# Fitting an antibody to a greasy, charged helical surface

How do you cover exposed hydrophobic side chains when charged ones sit right beside them? Burying the first is usually favorable, while burying the second is costly without a partner. That is the problem at this mostly helical site on a DNA primase/nucleoside triphosphatase C-terminal domain-containing protein from Eubacteriales.

The target: MLNVNAIENDLYAKVCDGFAEYAEKRLIKYQSVLDFLRATDLKAIVNLTTGQVYELYVGFCESRGYEKLEHTVFSRTICECGFQTHHLIKTVNGKRKKNIYFTMW

The starting antibody Fv: VH: EVQLVESGGGLVQPGGSLRLSCAASGFTFDYDIVHWVRQSPGKGLEWVARIVLGNGKTRYADSVKGRFTISADTSKNTAYLQMNSLRAEDTAIYYCSRADPYLFDPLAYWGQGTLVTVSS VL: DIQMTQSPILLSASVGDRVTITCRASQDILFAVAWYQQRTNGSPRLLIYSSSNLQSGVPSRFSGSRSGTDFTLTISSLQPEDEADYYCQQNFRSPYTFGAGTKVEIK

Modelled complex:
Amino acid sequence: MLNVNAIENDLYAKVCDGFAEYAEKRLIKYQSVLDFLRATDLKAIVNLTTGQVYELYVGFCESRGYEKLEHTVFSRTICECGFQTHHLIKTVNGKRKKNIYFTMW
Amino acid sequence: EVQLVESGGGLVQPGGSLRLSCAASGFTFDYDIVHWVRQSPGKGLEWVARIVLGNGKTRYADSVKGRFTISADTSKNTAYLQMNSLRAEDTAIYYCSRADPYLFDPLAYWGQGTLVTVSS
Amino acid sequence: DIQMTQSPILLSASVGDRVTITCRASQDILFAVAWYQQRTNGSPRLLIYSSSNLQSGVPSRFSGSRSGTDFTLTISSLQPEDEADYYCQQNFRSPYTFGAGTKVEIK
Repeated sequence: MLNVNAIENDLYAKVCDGFAEYAEKRLIKYQSVLDFLRATDLKAIVNLTTGQVYELYVGFCESRGYEKLEHTVFSRTICECGFQTHHLIKTVNGKRKKNIYFTMW
Repeated sequence: EVQLVESGGGLVQPGGSLRLSCAASGFTFDYDIVHWVRQSPGKGLEWVARIVLGNGKTRYADSVKGRFTISADTSKNTAYLQMNSLRAEDTAIYYCSRADPYLFDPLAYWGQGTLVTVSS
Repeated sequence: DIQMTQSPILLSASVGDRVTITCRASQDILFAVAWYQQRTNGSPRLLIYSSSNLQSGVPSRFSGSRSGTDFTLTISSLQPEDEADYYCQQNFRSPYTFGAGTKVEIK
């Protein structure tokens, strides 16, 4: 049985490679998202709501001097890299809450 | 060995100007992010400014905006903080710092600091 | 601006004690907190980034954690060389504000 964390990390690496190829073909207009993904741990993406991930991306852009993409464009760009969005129920501060998350399935 | 050395501090009267330098050794400034942070008894540690060397983008704290200018000369491996219209509340030890390339750029390298005193 | 409220201001403890320092952010900043140590006459030194990641070269007795907007730096067994000032910083949004600091003294 393969290690679940190893599988997740391998899928993340493949997603990042696919996005880099896509960005090069489109004249690097999505460079801020690529650099964000490279600087970010996969666990930070899949353990936060899509809104929280976008807020990390906004802070990253501010820190690195990028012009941020709008939330919908950012989410679409992430999903073009192989992520999907799903409603998931997770325990947050001891309470079960339904939110939208990025997933890799 | 990575080192940052600040210089250019000193005593200056209110309204005066001073230019601080941050010389780097043991690495080359090229795509780094350089910050200035100051420390005073009244305000503790206070972030002042940052410059992104790869694209030249700057950001300043509101308390210094319009009076201070951060810049860099990558050929001299040096960052600068030009301080104009100095006020007594600008009195502090000024540190330059280089962020590591982690998310949100934690301040991993710090110089020894240079003292700026603004007094009549 | 995001406020970082740090407590206690002064902490006196013995070698071997477990020491805990807390910062509270005035708004949600996710995990975007760094912790710094500053010894007398020294420059700040990065200990912890992204609320819980140990910086290379920092002893494993240092750890960081997050619960909501409350962030904690822990020294599991205080050593004499840990006598210093400690600061938290949020790096979620500019201006990247610091806590007021905690002085840790050895009894």

Numbering is sequential along each chain. All structures and binding effects here are computed, and none has been tested experimentally. Each round is compared with the baseline, the best design so far.

## Round 1: light-chain N53K and S94L

Q: Is the N53K/S94L variant predicted to bind more strongly?

A: Yes, it is. In CDR-L2, N53 has no stable contact, whereas lysine forms a salt bridge with target D41. In CDR-L3, leucine replaces serine's hydrogen bond to target E62 with a backbone one and adds packing. Either could help, and both enter the baseline.

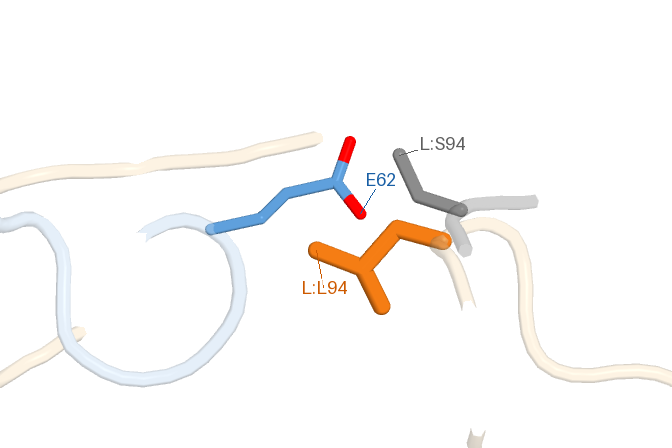
Light-chain S94L beside target E62, with the old side chain gray, the new one orange and target residues blue. Dashes in these pictures mark polar contacts in a single prediction; the description keeps to bonds found in a majority of the models.

## Round 2: light-chain F31A and F92L

Q: Would the antibody bind better or worse after F31A and F92L?

A: Far worse, the prediction says. F31 in CDR-L1 rests on target A44 and L56, contacts that alanine loses. F92 in CDR-L3 covers target E55 and L56, while leucine only grazes the surface. Removing both rings probably leaves L56 poorly covered.

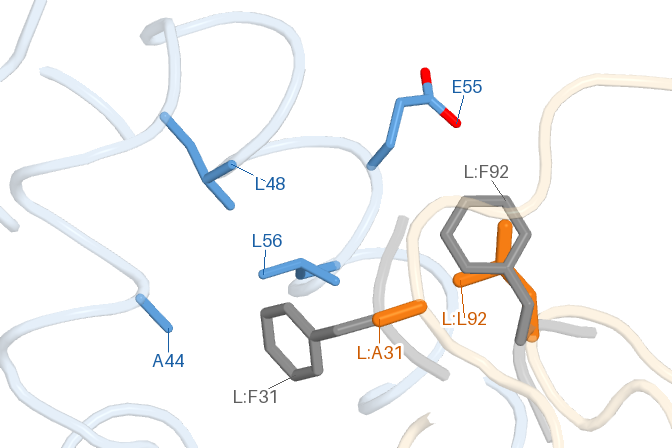
Light-chain F92L and F31A with target A44, L48, E55 and L56.

## Round 3: light-chain D28R and R93Y

Q: Is there any cause for concern with D28R and R93Y?

A: Yes, predicted binding worsens sharply. D28 only brushes target Q52, but R93 in CDR-L3 makes a salt bridge and a hydrogen bond with target E55 and lies against V58. Tyrosine cannot supply that charge. The variant has no reliable modeled pose, so its contacts are unknown.

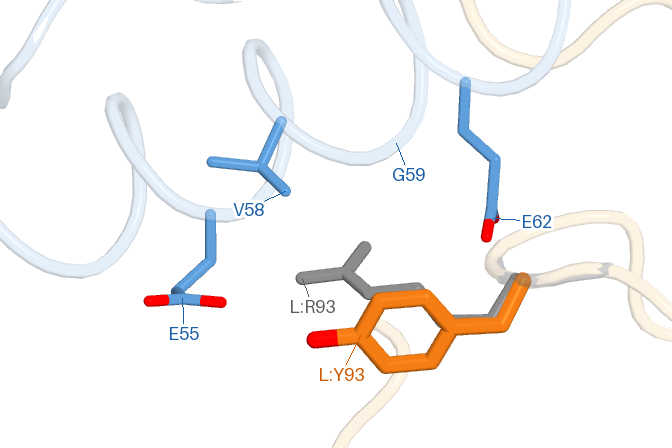
Light-chain R93Y overlaid on the earlier pose, with target E55, V58, G59 and E62.

## Round 4: light-chain K53Y and R93H

Q: Would K53Y and R93H change binding relative to the baseline?

A: Yes, it is expected to be much weaker. Tyrosine and a mostly neutral histidine replace the positive charges paired with target D41 and E55. Losing both salt bridges is a plausible cause, though the pose is too uncertain to tell.

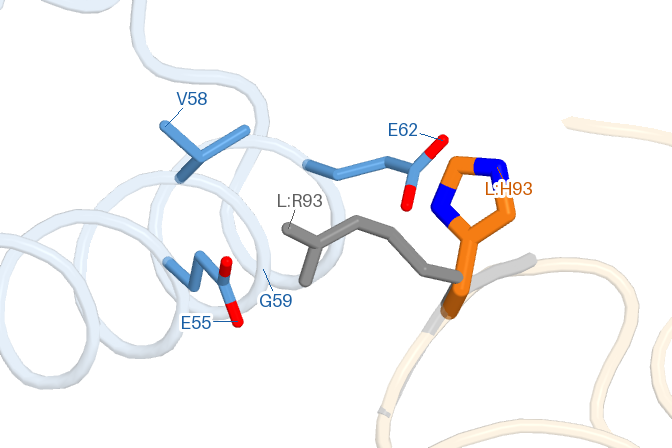
Light-chain R93H with target E55, V58, G59 and E62.

## Round 5: heavy-chain V52E and light-chain R93E

Q: Are V52E and R93E predicted to strengthen or weaken binding?

A: To weaken it greatly, again without a trustworthy pose. Heavy-chain V52 in CDR-H2 gives up a nonpolar contact with target R64, and light-chain R93E would set a negative charge against target E55. The R93 change links these three setbacks, but each includes a second substitution.

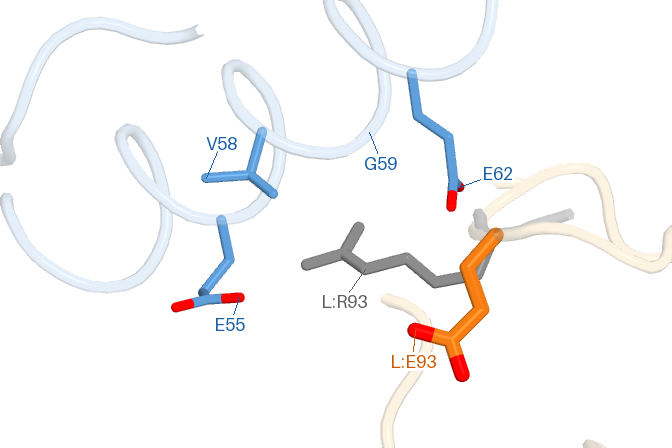
Light-chain R93E overlaid on the earlier pose, with target E55, V58, G59 and E62.

## Round 6: heavy-chain I33T and light-chain Y96A

Q: Is the I33T/Y96A variant predicted to bind more strongly?

A: No, more weakly. Heavy-chain I33 in CDR-H1 leans on target R64, which the smaller, polar threonine hardly reaches. Light-chain Y96 in CDR-L3 skims target S63, and alanine loses even that. Together they may leave this end of the helix loosely packed.

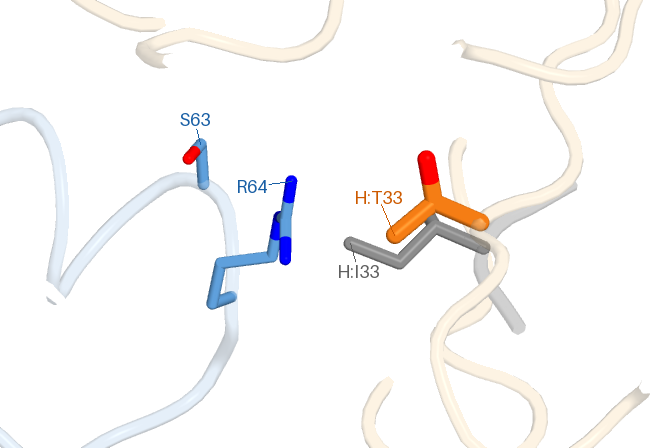
Heavy-chain I33T with target S63 and R64.

## Round 7: light-chain K53H and L94P

Q: Would binding be better or worse after K53H and L94P?

A: Worse, in the model. Histidine loses the salt bridge to target D41. Proline still packs against target E62 but, having no backbone NH, drops the hydrogen bond. Heavy-chain R50 also loses its bond to the target S63 backbone.

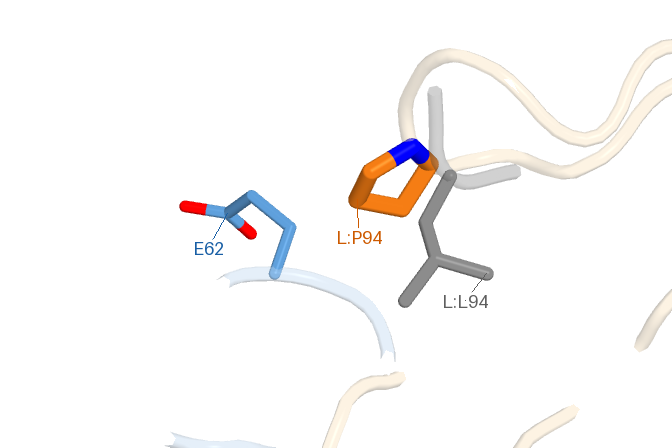
Light-chain L94P beside target E62.

## Round 8: heavy-chain R50N and R59N

Q: Do R50N and R59N give us anything to worry about?

A: Yes, binding is predicted to weaken. In CDR-H2, R50 donates hydrogen bonds to the backbone of target E62 and S63, and R59 pairs with E62's charge. The short, neutral asparagines keep neither interaction. Heavy-chain D105's salt bridge to target R64 disappears too.

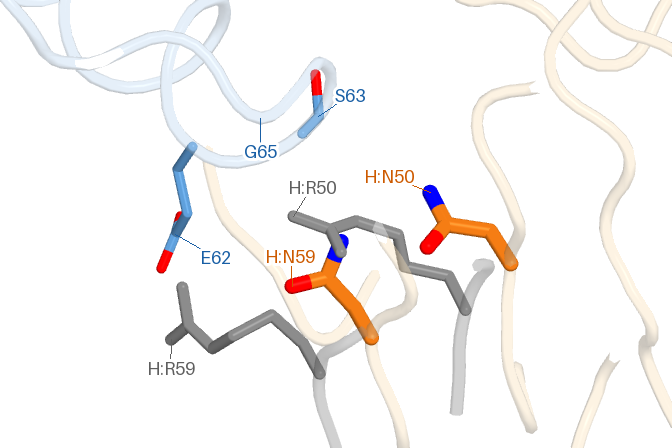
Heavy-chain R50N and R59N with target E62, S63 and G65.

## Round 9: heavy-chain P101V and light-chain D28N

Q: Would P101V and D28N make any difference to binding?

A: Yes, modeled binding is weaker. Heavy-chain P101 has only glancing contacts with target A39 and R64, and valine keeps the latter. Light-chain D28N loses a faint touch on target Q52. These changes explain little, although proline may help shape CDR-H3.

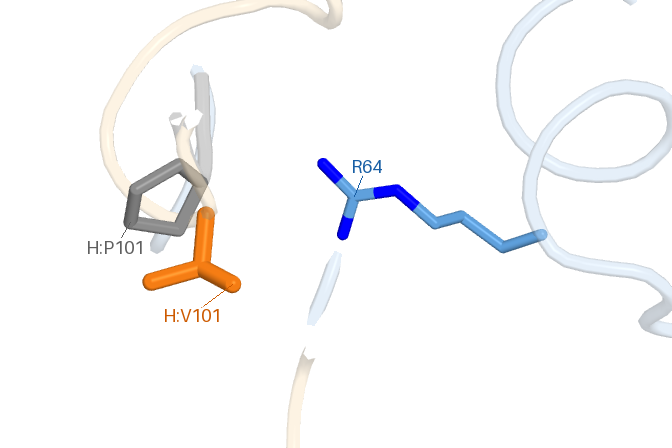
Heavy-chain P101V beside target R64.

## Round 10: heavy-chain D105N and light-chain L30I

Q: Are D105N and L30I predicted to strengthen or weaken binding?

A: To strengthen it. In CDR-H3, heavy-chain D105N trades a salt bridge with target R64 for a hydrogen bond. In CDR-L1, light-chain L30I keeps target Q52 and L56 and also reaches L48. New hydrogen bonds join heavy-chain K57 to the target G65 backbone, and the heavy-chain L103 backbone to R64. The wider packing and extra bonds may outweigh the lost charge pair, and both substitutions carry forward.

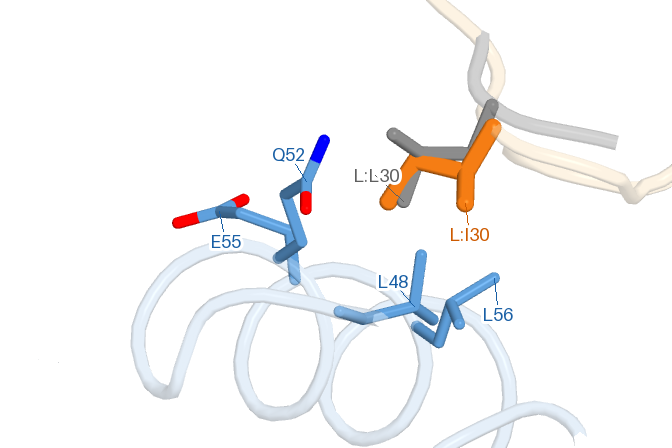
Light-chain L30I with target L48, Q52, E55 and L56.

## Round 11: heavy-chain I33V and light-chain Y96W

Q: Is the I33V/Y96W variant predicted to bind more strongly?

A: Yes. Heavy-chain V33 preserves the packing on target R64 that the similarly sized threonine largely lost, suggesting that nonpolar character matters. Light-chain Y96, which in this baseline hydrogen-bonds to target S63, gives way to a broader ring that packs against it. Heavy-chain N105 now bonds to S63 and packs against R64. Both substitutions join the baseline.

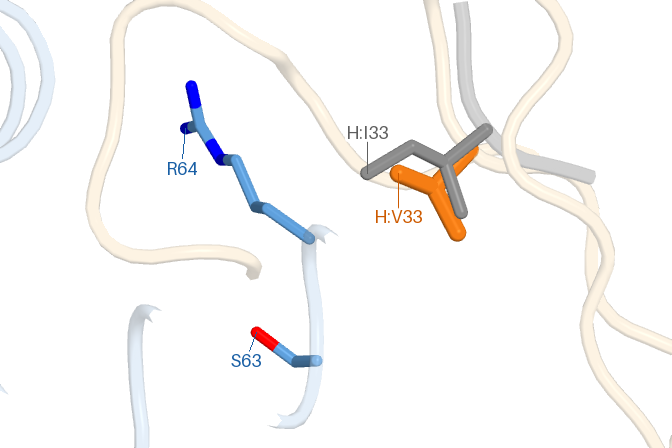
Heavy-chain I33V with target S63 and R64.

## Round 12: heavy-chain D30S and light-chain V33L

Q: Would binding be better or worse after D30S and V33L?

A: Neither, as predicted binding is about the same. Neither position, in CDR-H1 and CDR-L1 respectively, holds a lasting target contact before or after. The baseline stays.

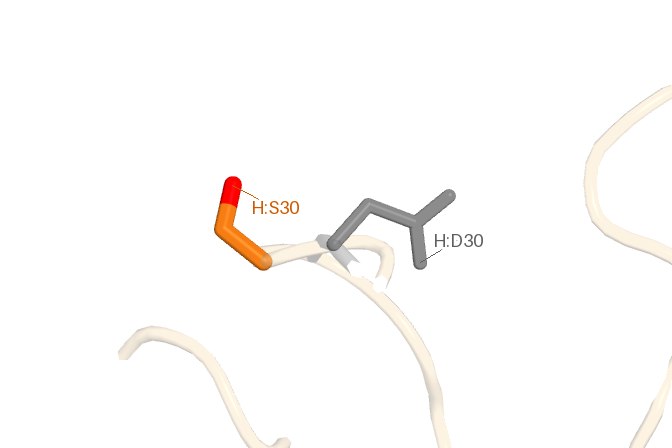
Heavy-chain D30S, with no target residue close enough to draw.

## Round 13: heavy-chain L103V and light-chain F92R

Q: Should L103V and F92R concern us?

A: Yes, predicted binding falls steeply. Light-chain R92 gains a salt bridge to target E55 but gives up the ring's packing on E55 and L56. Heavy-chain L103V loses its backbone hydrogen bond to target R64. Heavy-chain Y102 gains contact with target R38, but heavy-chain P101 loses its bond to R64, and V52 and K57 lose packing. The new contacts apparently cannot cover those losses.

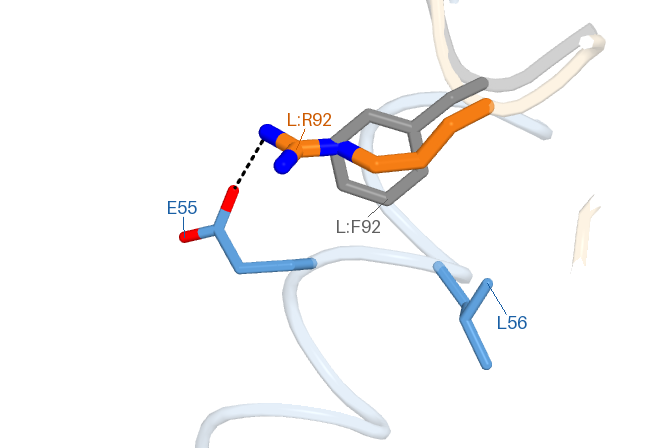
Light-chain F92R with target E55 and L56.

## Round 14: heavy-chain R50T and V52Q

Q: Would R50T and V52Q leave binding any different?

A: Yes, it is computed to be weaker. Threonine, like asparagine earlier, seems too short for R50's bonds to the target E62 and S63 backbone. Glutamine shifts position 52's packing from target R64 to G65. Heavy-chain N55 replaces K57 in bonding to G65, and N105 stops packing against R64.

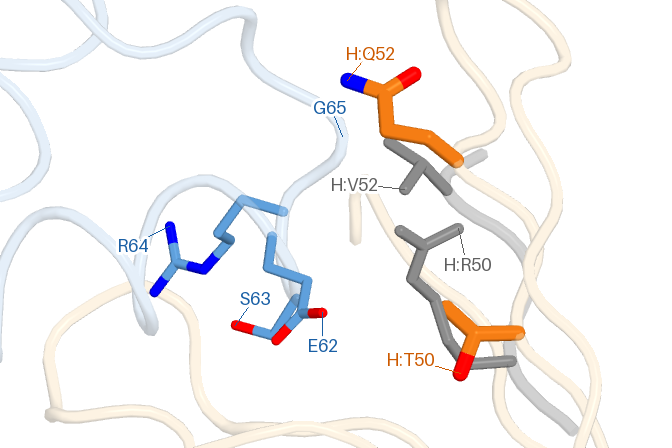
Heavy-chain V52Q and R50T with target E62, S63, R64 and G65.

## Round 15: heavy-chain F104M and light-chain R93K

Q: Are F104M and R93K predicted to strengthen or weaken binding?

A: To weaken it. Heavy-chain F104 in CDR-H3 sits against target F36, L56 and F60. Methionine keeps both aromatic neighbors and packs against A39 and T40, but loses L56 and a backbone hydrogen bond to A39. Light-chain K93 stays positive yet loses target E55 and V58, hinting that arginine's reach and shape matter too.

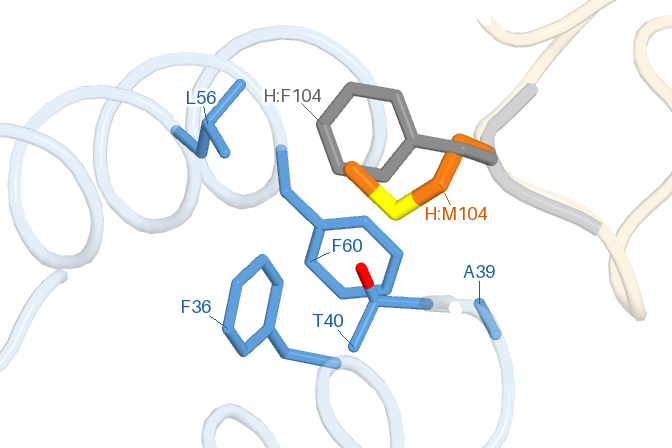
Heavy-chain F104M with target F36, A39, T40, L56 and F60.

## The overall best design

The round 11 design comes out on top, with a confidently modeled interface and far better predicted binding than the start. It carries heavy-chain I33V and D105N, plus light-chain L30I, N53K, S94L and Y96W.

Its sequence: VH: EVQLVESGGGLVQPGGSLRLSCAASGFTFDYDVVHWVRQSPGKGLEWVARIVLGNGKTRYADSVKGRFTISADTSKNTAYLQMNSLRAEDTAIYYCSRADPYLFNPLAYWGQGTLVTVSS VL: DIQMTQSPILLSASVGDRVTITCRASQDIIFAVAWYQQRTNGSPRLLIYSSSKLQSGVPSRFSGSRSGTDFTLTISSLQPEDEADYYCQQNFRLPWTFGAGTKVEIK

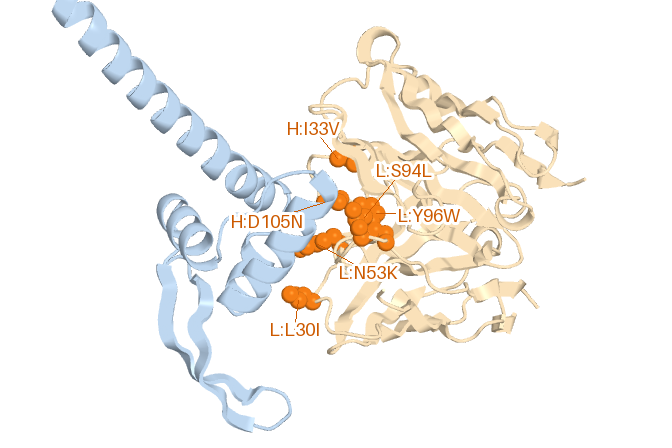
The final complex, with the target pale blue, the antibody pale orange and side chains that differ from the start as orange spheres.

## What this target wants

Substitutions always came in pairs, so single-position preferences are inferences. The predictions favor hydrophobic cover around target L56, supplied by light-chain I30, F31 and F92 and by heavy-chain F104, which also meets target F36 and F60.

They favor long, positive side chains at the acidic residues: light-chain K53 at target D41, light-chain R93 at E55 and heavy-chain R59 at E62. Heavy-chain R50 adds bonds to the target backbone, and light-chain L94 offers E62 both packing and a backbone NH.

Around target S63 and R64, they favor nonpolar packing from heavy-chain V33 and V52 and light-chain W96, with neutral hydrogen bonds from heavy-chain N105 and the P101 and L103 backbones.

They argue against shrinking the aromatic side chains, replacing the interface arginines, putting proline at light-chain 94, or trading a well-packed ring for another salt bridge.